Biochemist: An arginine on a helix stands out in this site on the target, a bacterial ParB/Spo0J HTH domain-containing protein.

The target sequence is: MAADFPRDLAEKIEAQKISYGAALSLRFLDETGREAACAFLEELRPSSSLMKEFAQHMVDISKKDGITAGEIIDGLKDITRARSSRKIKTEKVRHALRVRRFPLLTEKENELKDAVKKLSLSQNLSLNYPENMEGKKVSLVIRFKNIAELQKSLDEIKKKSDQLDEFLEIL

The starting nanobody is: EVQLVESGGGLVQPGGSLTLSCAASGFTFSTNLMAWYRQAPGKKRELVAVIYSAGNTFYMDSVKGRFTISRDNAKNSVYLQMNSLRAEDTAVYYCAALRIGEISRSWGQGTLVTVSS

Predicted structure:
């Protein structure tokens, strides 16, 4: 198993410092890039799932943008050097990497978030749209305990139909 | 301080051409994703074209084949060559930059392009 990777990655996998899932992406970087990415992930210590995700982002950004993993990580220094918890740093790193990897998708996601805020839906209503914008169907969930509450929610939805139509046009 | 200054807008006849320029300062230009957006009267701002650090490009469907985005890293500039202009291209055009590690775009003040007879 470790023989399928560059020696530096194989050693990191065996020492359980880098997950196998992350290494599958990192092997596409040159040695300098792998060194930078591994040091970054070892310091941040994200979950195994996020480590894999971050590795995928760095490789894809590096390939599409023609910049090194070191340059990507240097761009994240204001987040990683901040006086905040590791959880907050990880969330901000994830967001920054997603914005750079998927700039058009994240821009549309921000428009959708703003449109949902403008709807000002009651707390028992939730509007769910497809993750990664895969499809155009939305879900409207009404939580209620009696018919009066349901009818109130239906009236709210009817009154906000123009705003809901505007939301659907963003999709 | 990040500054993006658009220029080159104006009045042009249908079928005509314009070149928009955007001069950038206050950040490391060569590692930035650069884009052109436009906003027509009464409409939301929409993406027109993107150019990545290495020169890869993306275009909205309605301008593909007519518009070309390019960059000159030595001059800290991005350009939009607009050919075969149509009335529907009338808008304020904005230059935008996205730095590595940032989640929000930096915006210019815009330059007006009017396409009419």
């Amino acid at each position: 198993m470790a023989a399928d990777f560059p020696r530096d990655l194989a050693e990191k996998i065996e020492a359980q410092k880098i997950s196998y899932g992350a290494a599958l992406s990192l092997r596409f970087l040159d040695e300098t890039g792998r060194e930078a990415a591994c040091a970054f992930l070892e310091e941040l210590r994200p979950s195994s799932s996020l480590m894999k995700e971050f590795a995928q982002h760095m490789v894809d950004i590096s390939k599409k943008d023609g910049i090194t993993a070191g340059e990507i990580i240097d761009g994240l220094k204001d987040i990683t050097r901040a006086r905040s918890s590791r959880k907050i740093k990880t969330e901000k790193v994830r967001h920054a990497l997603r914005v750079r990897r998927f700039p058009l998708l994240t821009e549309k996601e921000n428009e959708l978030k703003d449109a949902v805020k403008k709807l000002s839906l009651s707390q028992n209503l939730s509007l769910n749209y497809p993750e990664n914008m895969e499809g155009k169907k939305v879900s409207l969930v009404i939580r209620f305990k009696n018919i009066a509450e349901l009818q109130k929610s239906l009236d709210e939805i009817k009154k906000k139909s123009d705003q809901l139509d505007e939301f659907l046009e963003i999709l | 301080e990040v500054q993006l200054v658009e220029s080159g807008g104006g009045l042009v006849q249908p079928g005509g051409s314009l070149t928009l320029s955007c001069a950038a300062s206050g950040f490391t230009f060569s590692t930035n994703l650069m884009a052109w957006y436009r906003q027509a009267p009464g409409k939301k701002r929409e993406l027109v074209a993107v150019i990545y650090s290495a020169g890869n490009t993306f275009y909205m469907d309605s301008v593909k084949g007519r518009f070309t985005i390019s960059r000159d890293n030595a001059k800290n500039s991005v350009y939009l060559q607009m050919n075969s202009l149509r009335a529907e291209d009338t808008a304020v055009y904005y230059c935008a930059a996205l730095r590595i590690g940032e989640i929000s775009r930096s915006w210019g003040q815009g330059t007006l392009v009017t396409v009419s007879s």

Structural biologist: That is the target's Arg100, met by the binder's Thr31, Leu33, Ser53 and Ile100. All structures and binding outcomes here are computed, not measured.

Biochemist: What does S53G+R105L do?

Structural biologist: The modelled interface deteriorates, so the start remains the incumbent. The binder's Ser53, in CDR2, hydrogen-bonds to target Asp65 and Arg100, while its Arg105, in CDR3, forms a salt bridge with target Glu107. Losing the hydroxyl or the charge could matter, but the mutant cannot be placed reliably.

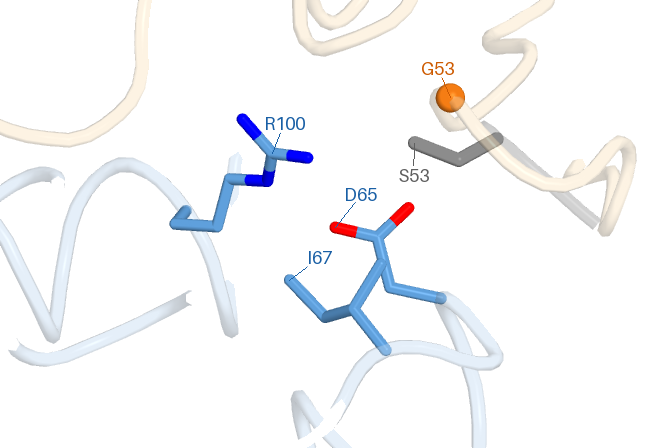
S53G is shown with target Asp65, Ile67 and Arg100 (old side chain gray, new orange, target residues blue). Throughout, dashed lines are the polar contacts of just the one model drawn; the text goes by what most predictions agree on, which may be fewer bonds.

Biochemist: And S53V+F58K+R99Q?

Structural biologist: This mutant is favored by the calculation and becomes the incumbent. Binder Val53 keeps the backbone hydrogen bond to target Asp65 and adds nonpolar contact with Ile67, which may help. Binder Lys58 gives up phenylalanine's packing on target Leu104 and sits near the like-charged Lys64, while binder Gln99 has no lasting contact. The binder's Ile100 trades target Ile67 for Leu76, and its Ile103 leaves target His95. No single mutation can take the credit.

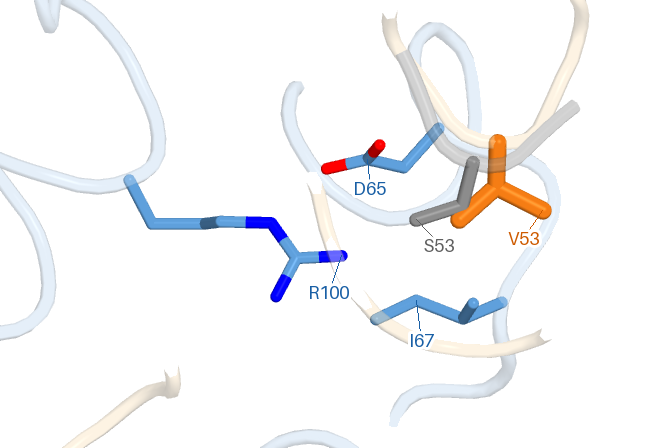
S53V appears beside target Asp65, Ile67 and Arg100.

Biochemist: How does Y52N+I100Y fare?

Structural biologist: It is far inferior by the score, with no dependable pose. In the incumbent, Tyr52 of CDR2 rests on target Asp65 and Pro103, and Ile100 of CDR3 nestles against target Ile72, Gly75, Leu76 and Arg100. Asparagine removes a ring, and tyrosine may be too bulky for that largely nonpolar patch.

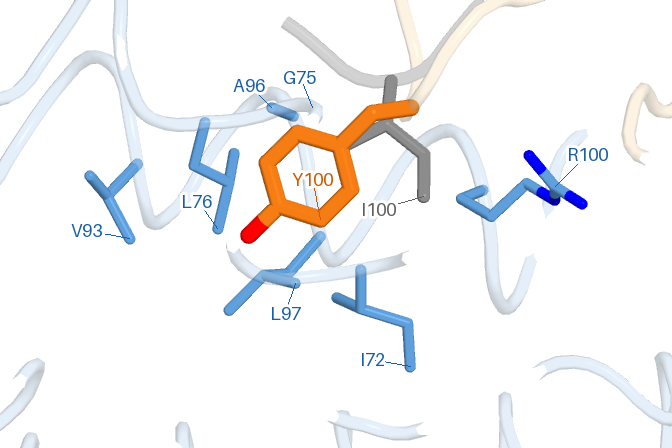
I100Y is laid onto the earlier pose near target Ile72, Gly75 and Leu76.

Biochemist: What about A54G+I100R?

Structural biologist: That pair is predicted to destabilize the complex greatly, and its contacts are uncertain. Binder Ala54 bonds to target Asp65 backbone to backbone, which glycine could still do, though it may loosen CDR2. Arginine would bring charge to the nonpolar patch, beside the target's own Arg100.

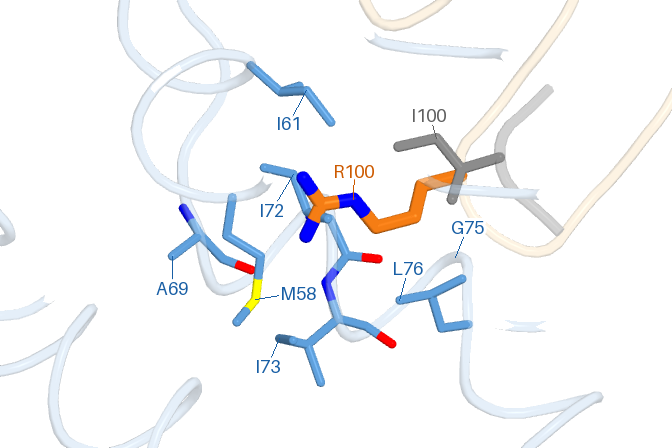
I100R is overlaid on the earlier pose by target Ile72, Gly75 and Leu76.

Biochemist: And L33G+N56P?

Structural biologist: The modelled interface deteriorates sharply, leaving no clear placement. Binder Leu33, in CDR1, lies against target Arg100, whereas binder Asn56 only grazes target Lys64. Glycine would remove that packing, and proline may distort CDR2.

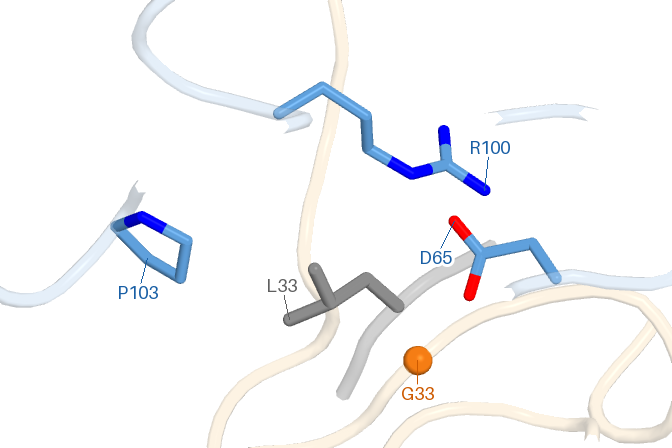
L33G is shown with target Asp65, Arg100 and Pro103.

Biochemist: What happens with Y52F+I100R?

Structural biologist: The calculation strongly disfavors it and settles on no pose. Binder position 52 keeps its ring and loses only a hydroxyl, so I suspect the arginine that replaces its Ile100, although neither mutation is tested alone.

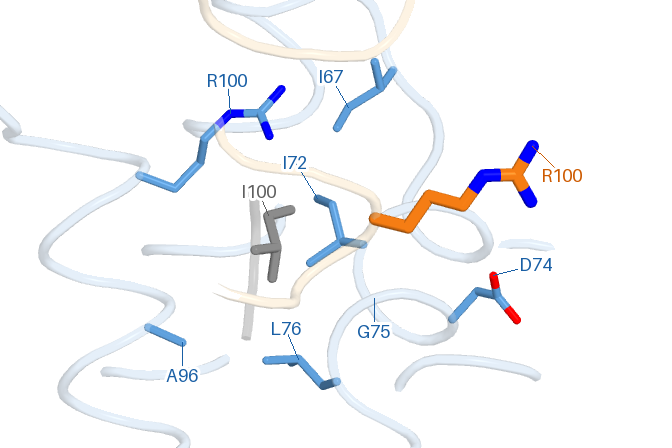
I100R is set on the earlier pose among target Ile72, Leu76 and Arg100.

Biochemist: How about T31I+V53R?

Structural biologist: The modelled interface improves, and both mutations carry forward. Binder Ile31, in CDR1, retains threonine's backbone hydrogen bond to target Arg100. Binder Arg53 still bonds to target Asp65 and touches Ile67, and now reaches Glu71 for a salt bridge. Either that pairing or the more hydrophobic isoleucine may contribute.

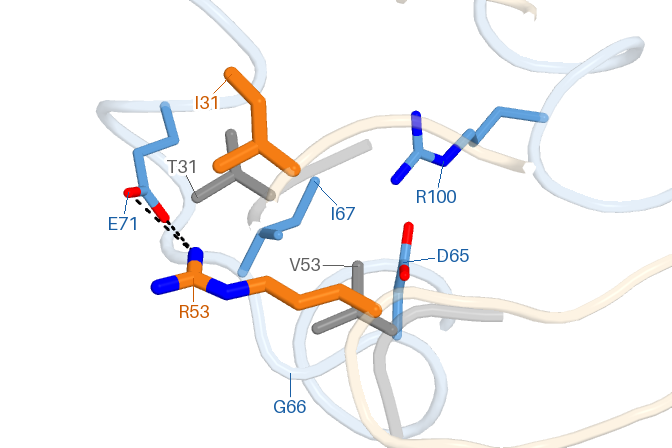
V53R and T31I appear with target Asp65, Ile67, Glu71 and Arg100.

Biochemist: And N32F+I100D?

Structural biologist: It is computed to be highly unfavorable, without a trustworthy pose. Binder Asn32 merely brushes target Arg100, and phenylalanine adds bulk to CDR1. Aspartate at binder position 100 would face target Ile72 and Leu76, where burying a charge is probably costly.

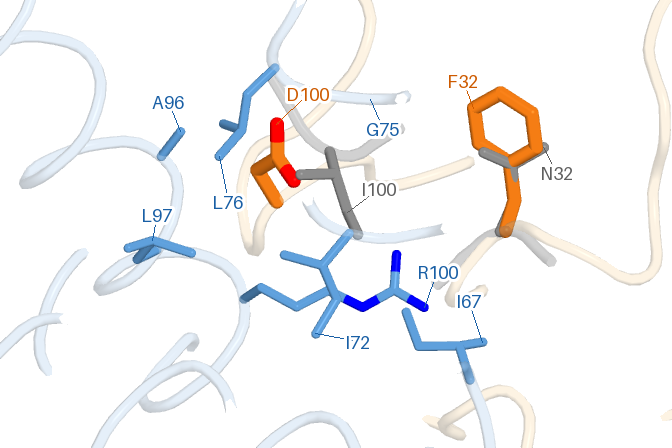
I100D and N32F are laid onto the earlier pose near target Ile72, Leu76 and Arg100.

Biochemist: What does N56W+G101I give?

Structural biologist: A mutant much inferior by the score, whose position is unresolved. The binder's Asn56 skims target Lys64, and its Gly101, in CDR3, lies lightly against target Gly75, Leu76, Ile79 and Ala96. Larger side chains may not fit, or may reshape the loops.

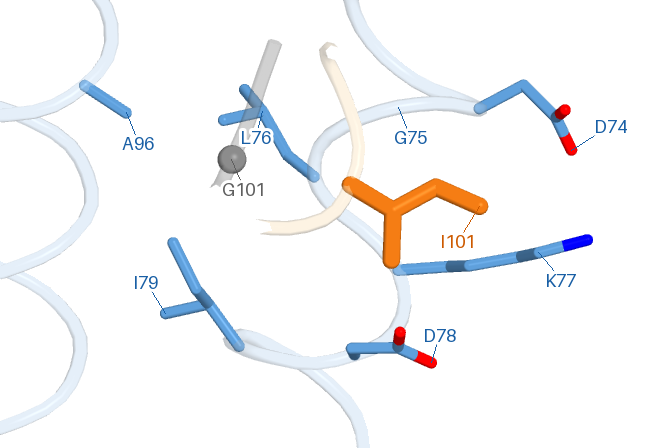
G101I is overlaid on the earlier pose by target Gly75, Leu76, Ile79 and Ala96.

Biochemist: And Y52V+R53S+I100E?

Structural biologist: These are predicted to destabilize the complex severely, and no firm pose emerges. The incumbent's Tyr52 now leans on target Asp65 and Arg100 and hydrogen-bonds to the latter's backbone. Valine lacks its ring and hydroxyl, serine cannot form a salt bridge with target Glu71, and glutamate brings charge to the nonpolar patch. Any of these could contribute.

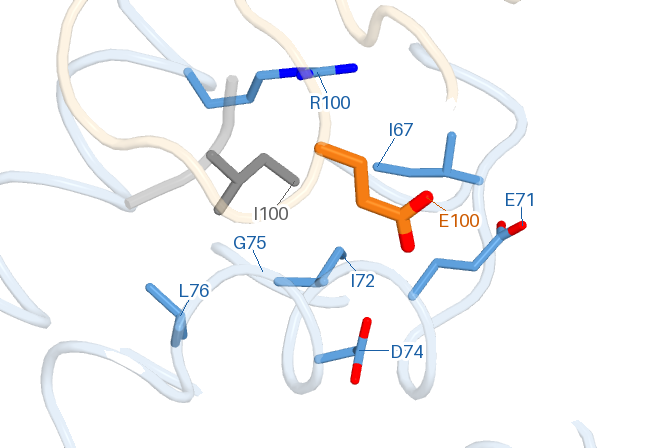
I100E is set on the earlier pose among target Ile72, Leu76 and Arg100.

Biochemist: What of G101M+R105N?

Structural biologist: It is heavily disfavored by the calculation, with no reliable contacts to inspect. Asparagine cannot reproduce the salt bridge from binder Arg105 to target Glu107, and methionine may crowd the space around the binder's Gly101.

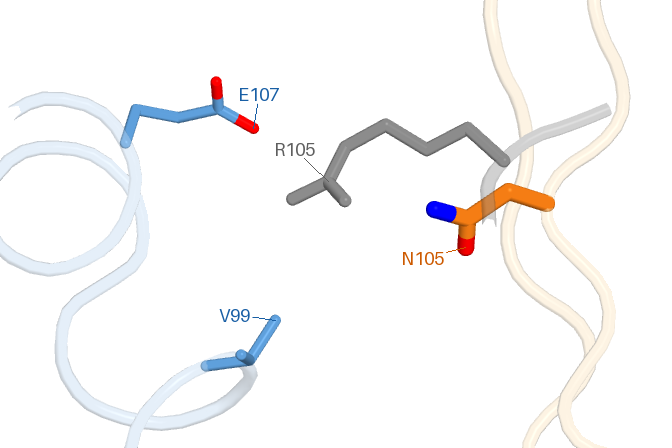
R105N is laid onto the earlier pose beside target Val99 and Glu107.

Biochemist: How does Y52F+N56S+I100R compare?

Structural biologist: The modelled interface deteriorates greatly, and the arrangement is uncertain. Binder Phe52 lacks the hydroxyl to bond with target Arg100, and binder Ser56 alters a marginal contact with target Lys64. Arginine in the nonpolar patch is again my main suspect.

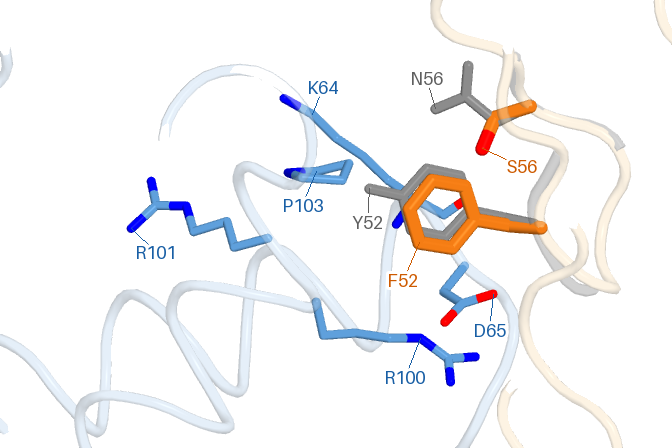
Y52F and N56S are overlaid on the earlier pose near target Lys64, Asp65 and Arg100.

Biochemist: And L33W+N56D?

Structural biologist: That is computed to be very unfavorable, with no convincing placement. The incumbent's Leu33 fits against target Arg100 and Pro103, where tryptophan may be too large. Aspartate at binder position 56 could pair with target Lys64, but might also be repelled by its neighbour Asp65.

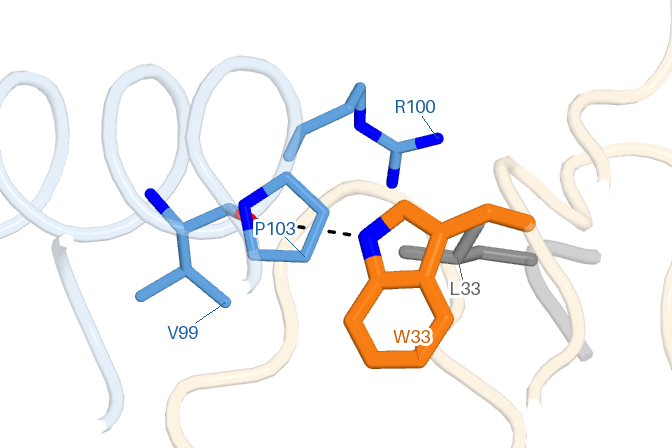
L33W is shown with target Val99, Arg100 and Pro103.

Biochemist: What about I31N+R53N+K58E?

Structural biologist: It is about level by the score, so the incumbent stays. Binder Asn31 keeps the backbone bond to target Arg100. Binder Asn53 bonds to the backbone of target Asp65 but loses Ile67 and Glu71, while binder Glu58 gains a salt bridge with target Lys64. The binder's Tyr52 also meets that lysine, and its Leu98 adds a backbone bond to target Arg100. Gains and losses may cancel.

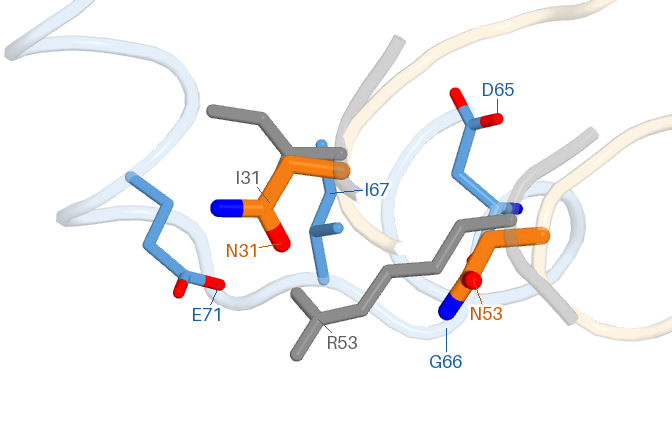
R53N and I31N appear with target Asp65, Ile67 and Glu71.

Biochemist: And L33I+Y59L?

Structural biologist: The calculation disfavors it by a wide margin and yields no secure pose. Isoleucine branches earlier than the binder's Leu33 and may sit poorly on target Arg100 and Pro103, while binder Tyr59 hardly reaches target Leu104. The contacts do not explain so large an effect.

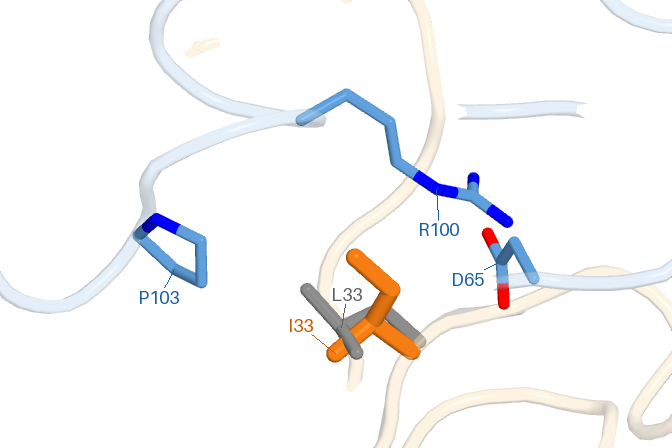
L33I is shown beside target Asp65, Arg100 and Pro103.

Biochemist: What does R53S+Q99L do?

Structural biologist: It is predicted to stabilize the complex and becomes the incumbent. Binder Ser53 gives up target Glu71 and Ile67 and hydrogen-bonds to the Asp65 backbone. Binder Leu99, like glutamine, makes no persistent contact. Nearby, the binder's Ile103 gains packing on target Val99, and its Arg105 bonds to the backbone of target Pro103 and presses against Glu107. Binder Leu33 loses target Arg100, and binder Leu47 loses target Pro103 and Glu107. CDR3 may settle differently, but the cause is unclear.

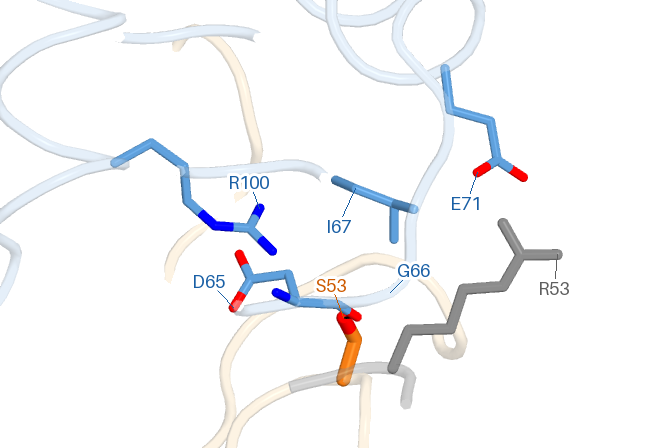
R53S appears with target Asp65, Ile67 and Glu71.

Biochemist: And N32Q+Y52K?

Structural biologist: This mutant is inferior by the score and is not kept. Binder Gln32 still only brushes target Arg100. Binder Lys52 exchanges ring packing on target Pro103 for packing and a salt bridge with Asp65. The binder's Lys44 also pairs with target Asp114, while its Arg105 loses packing on target Glu107. The new charge pairs apparently do not repay the lost packing.

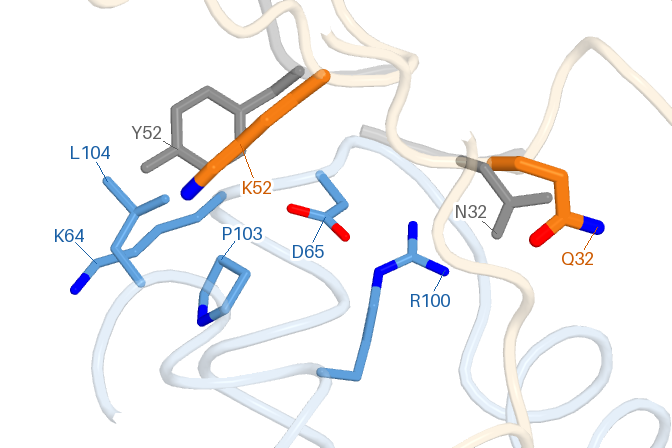
Y52K and N32Q are shown with target Asp65, Arg100 and Pro103.

Biochemist: Which design ranks highest overall?

Structural biologist: The one that differs from the start by T31I+F58K+R99L, with serine back at position 53. It is far superior to the start by the score, though its predicted interface is only moderately confident.

Its sequence is: EVQLVESGGGLVQPGGSLTLSCAASGFTFSINLMAWYRQAPGKKRELVAVIYSAGNTKYMDSVKGRFTISRDNAKNSVYLQMNSLRAEDTAVYYCAALLIGEISRSWGQGTLVTVSS

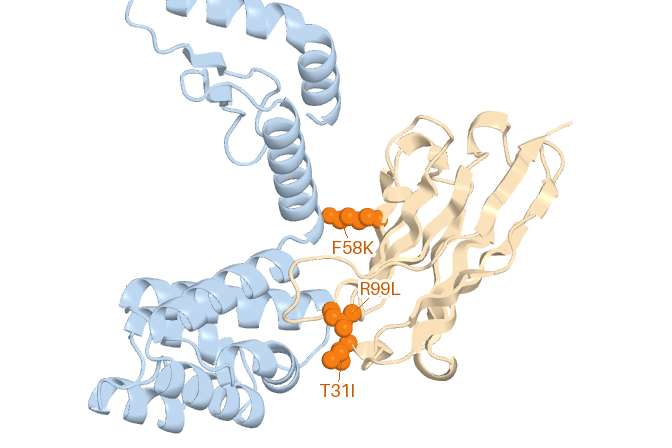
The final complex shows the target in pale blue and the binder in pale orange, with side chains that differ from the start as orange spheres.

Biochemist: So what does this target want from a binder?

Structural biologist: The predictions favor aliphatic side chains in CDR3: Ile100 against target Ile72, Gly75 and Arg100, with the binder's Leu98 and Ile103 on target Val99. They favor binder Leu33 and aromatic Tyr52 on target Pro103, and binder Ile31 on target Ile67 and Glu71. Polar anchors come from the binder's Arg105 and Tyr37 at target Glu107, and from its positions 53 and 54 at target Asp65, with 53 accepting several side chains.

Mutants with a charge or a ring at binder position 100, bulk at 101, or a replacement for Leu33, Tyr52, Asn56 or Arg105 are all disfavored. Each mutation comes with others, so its own share is uncertain, but the predictions favor leaving those positions as they are.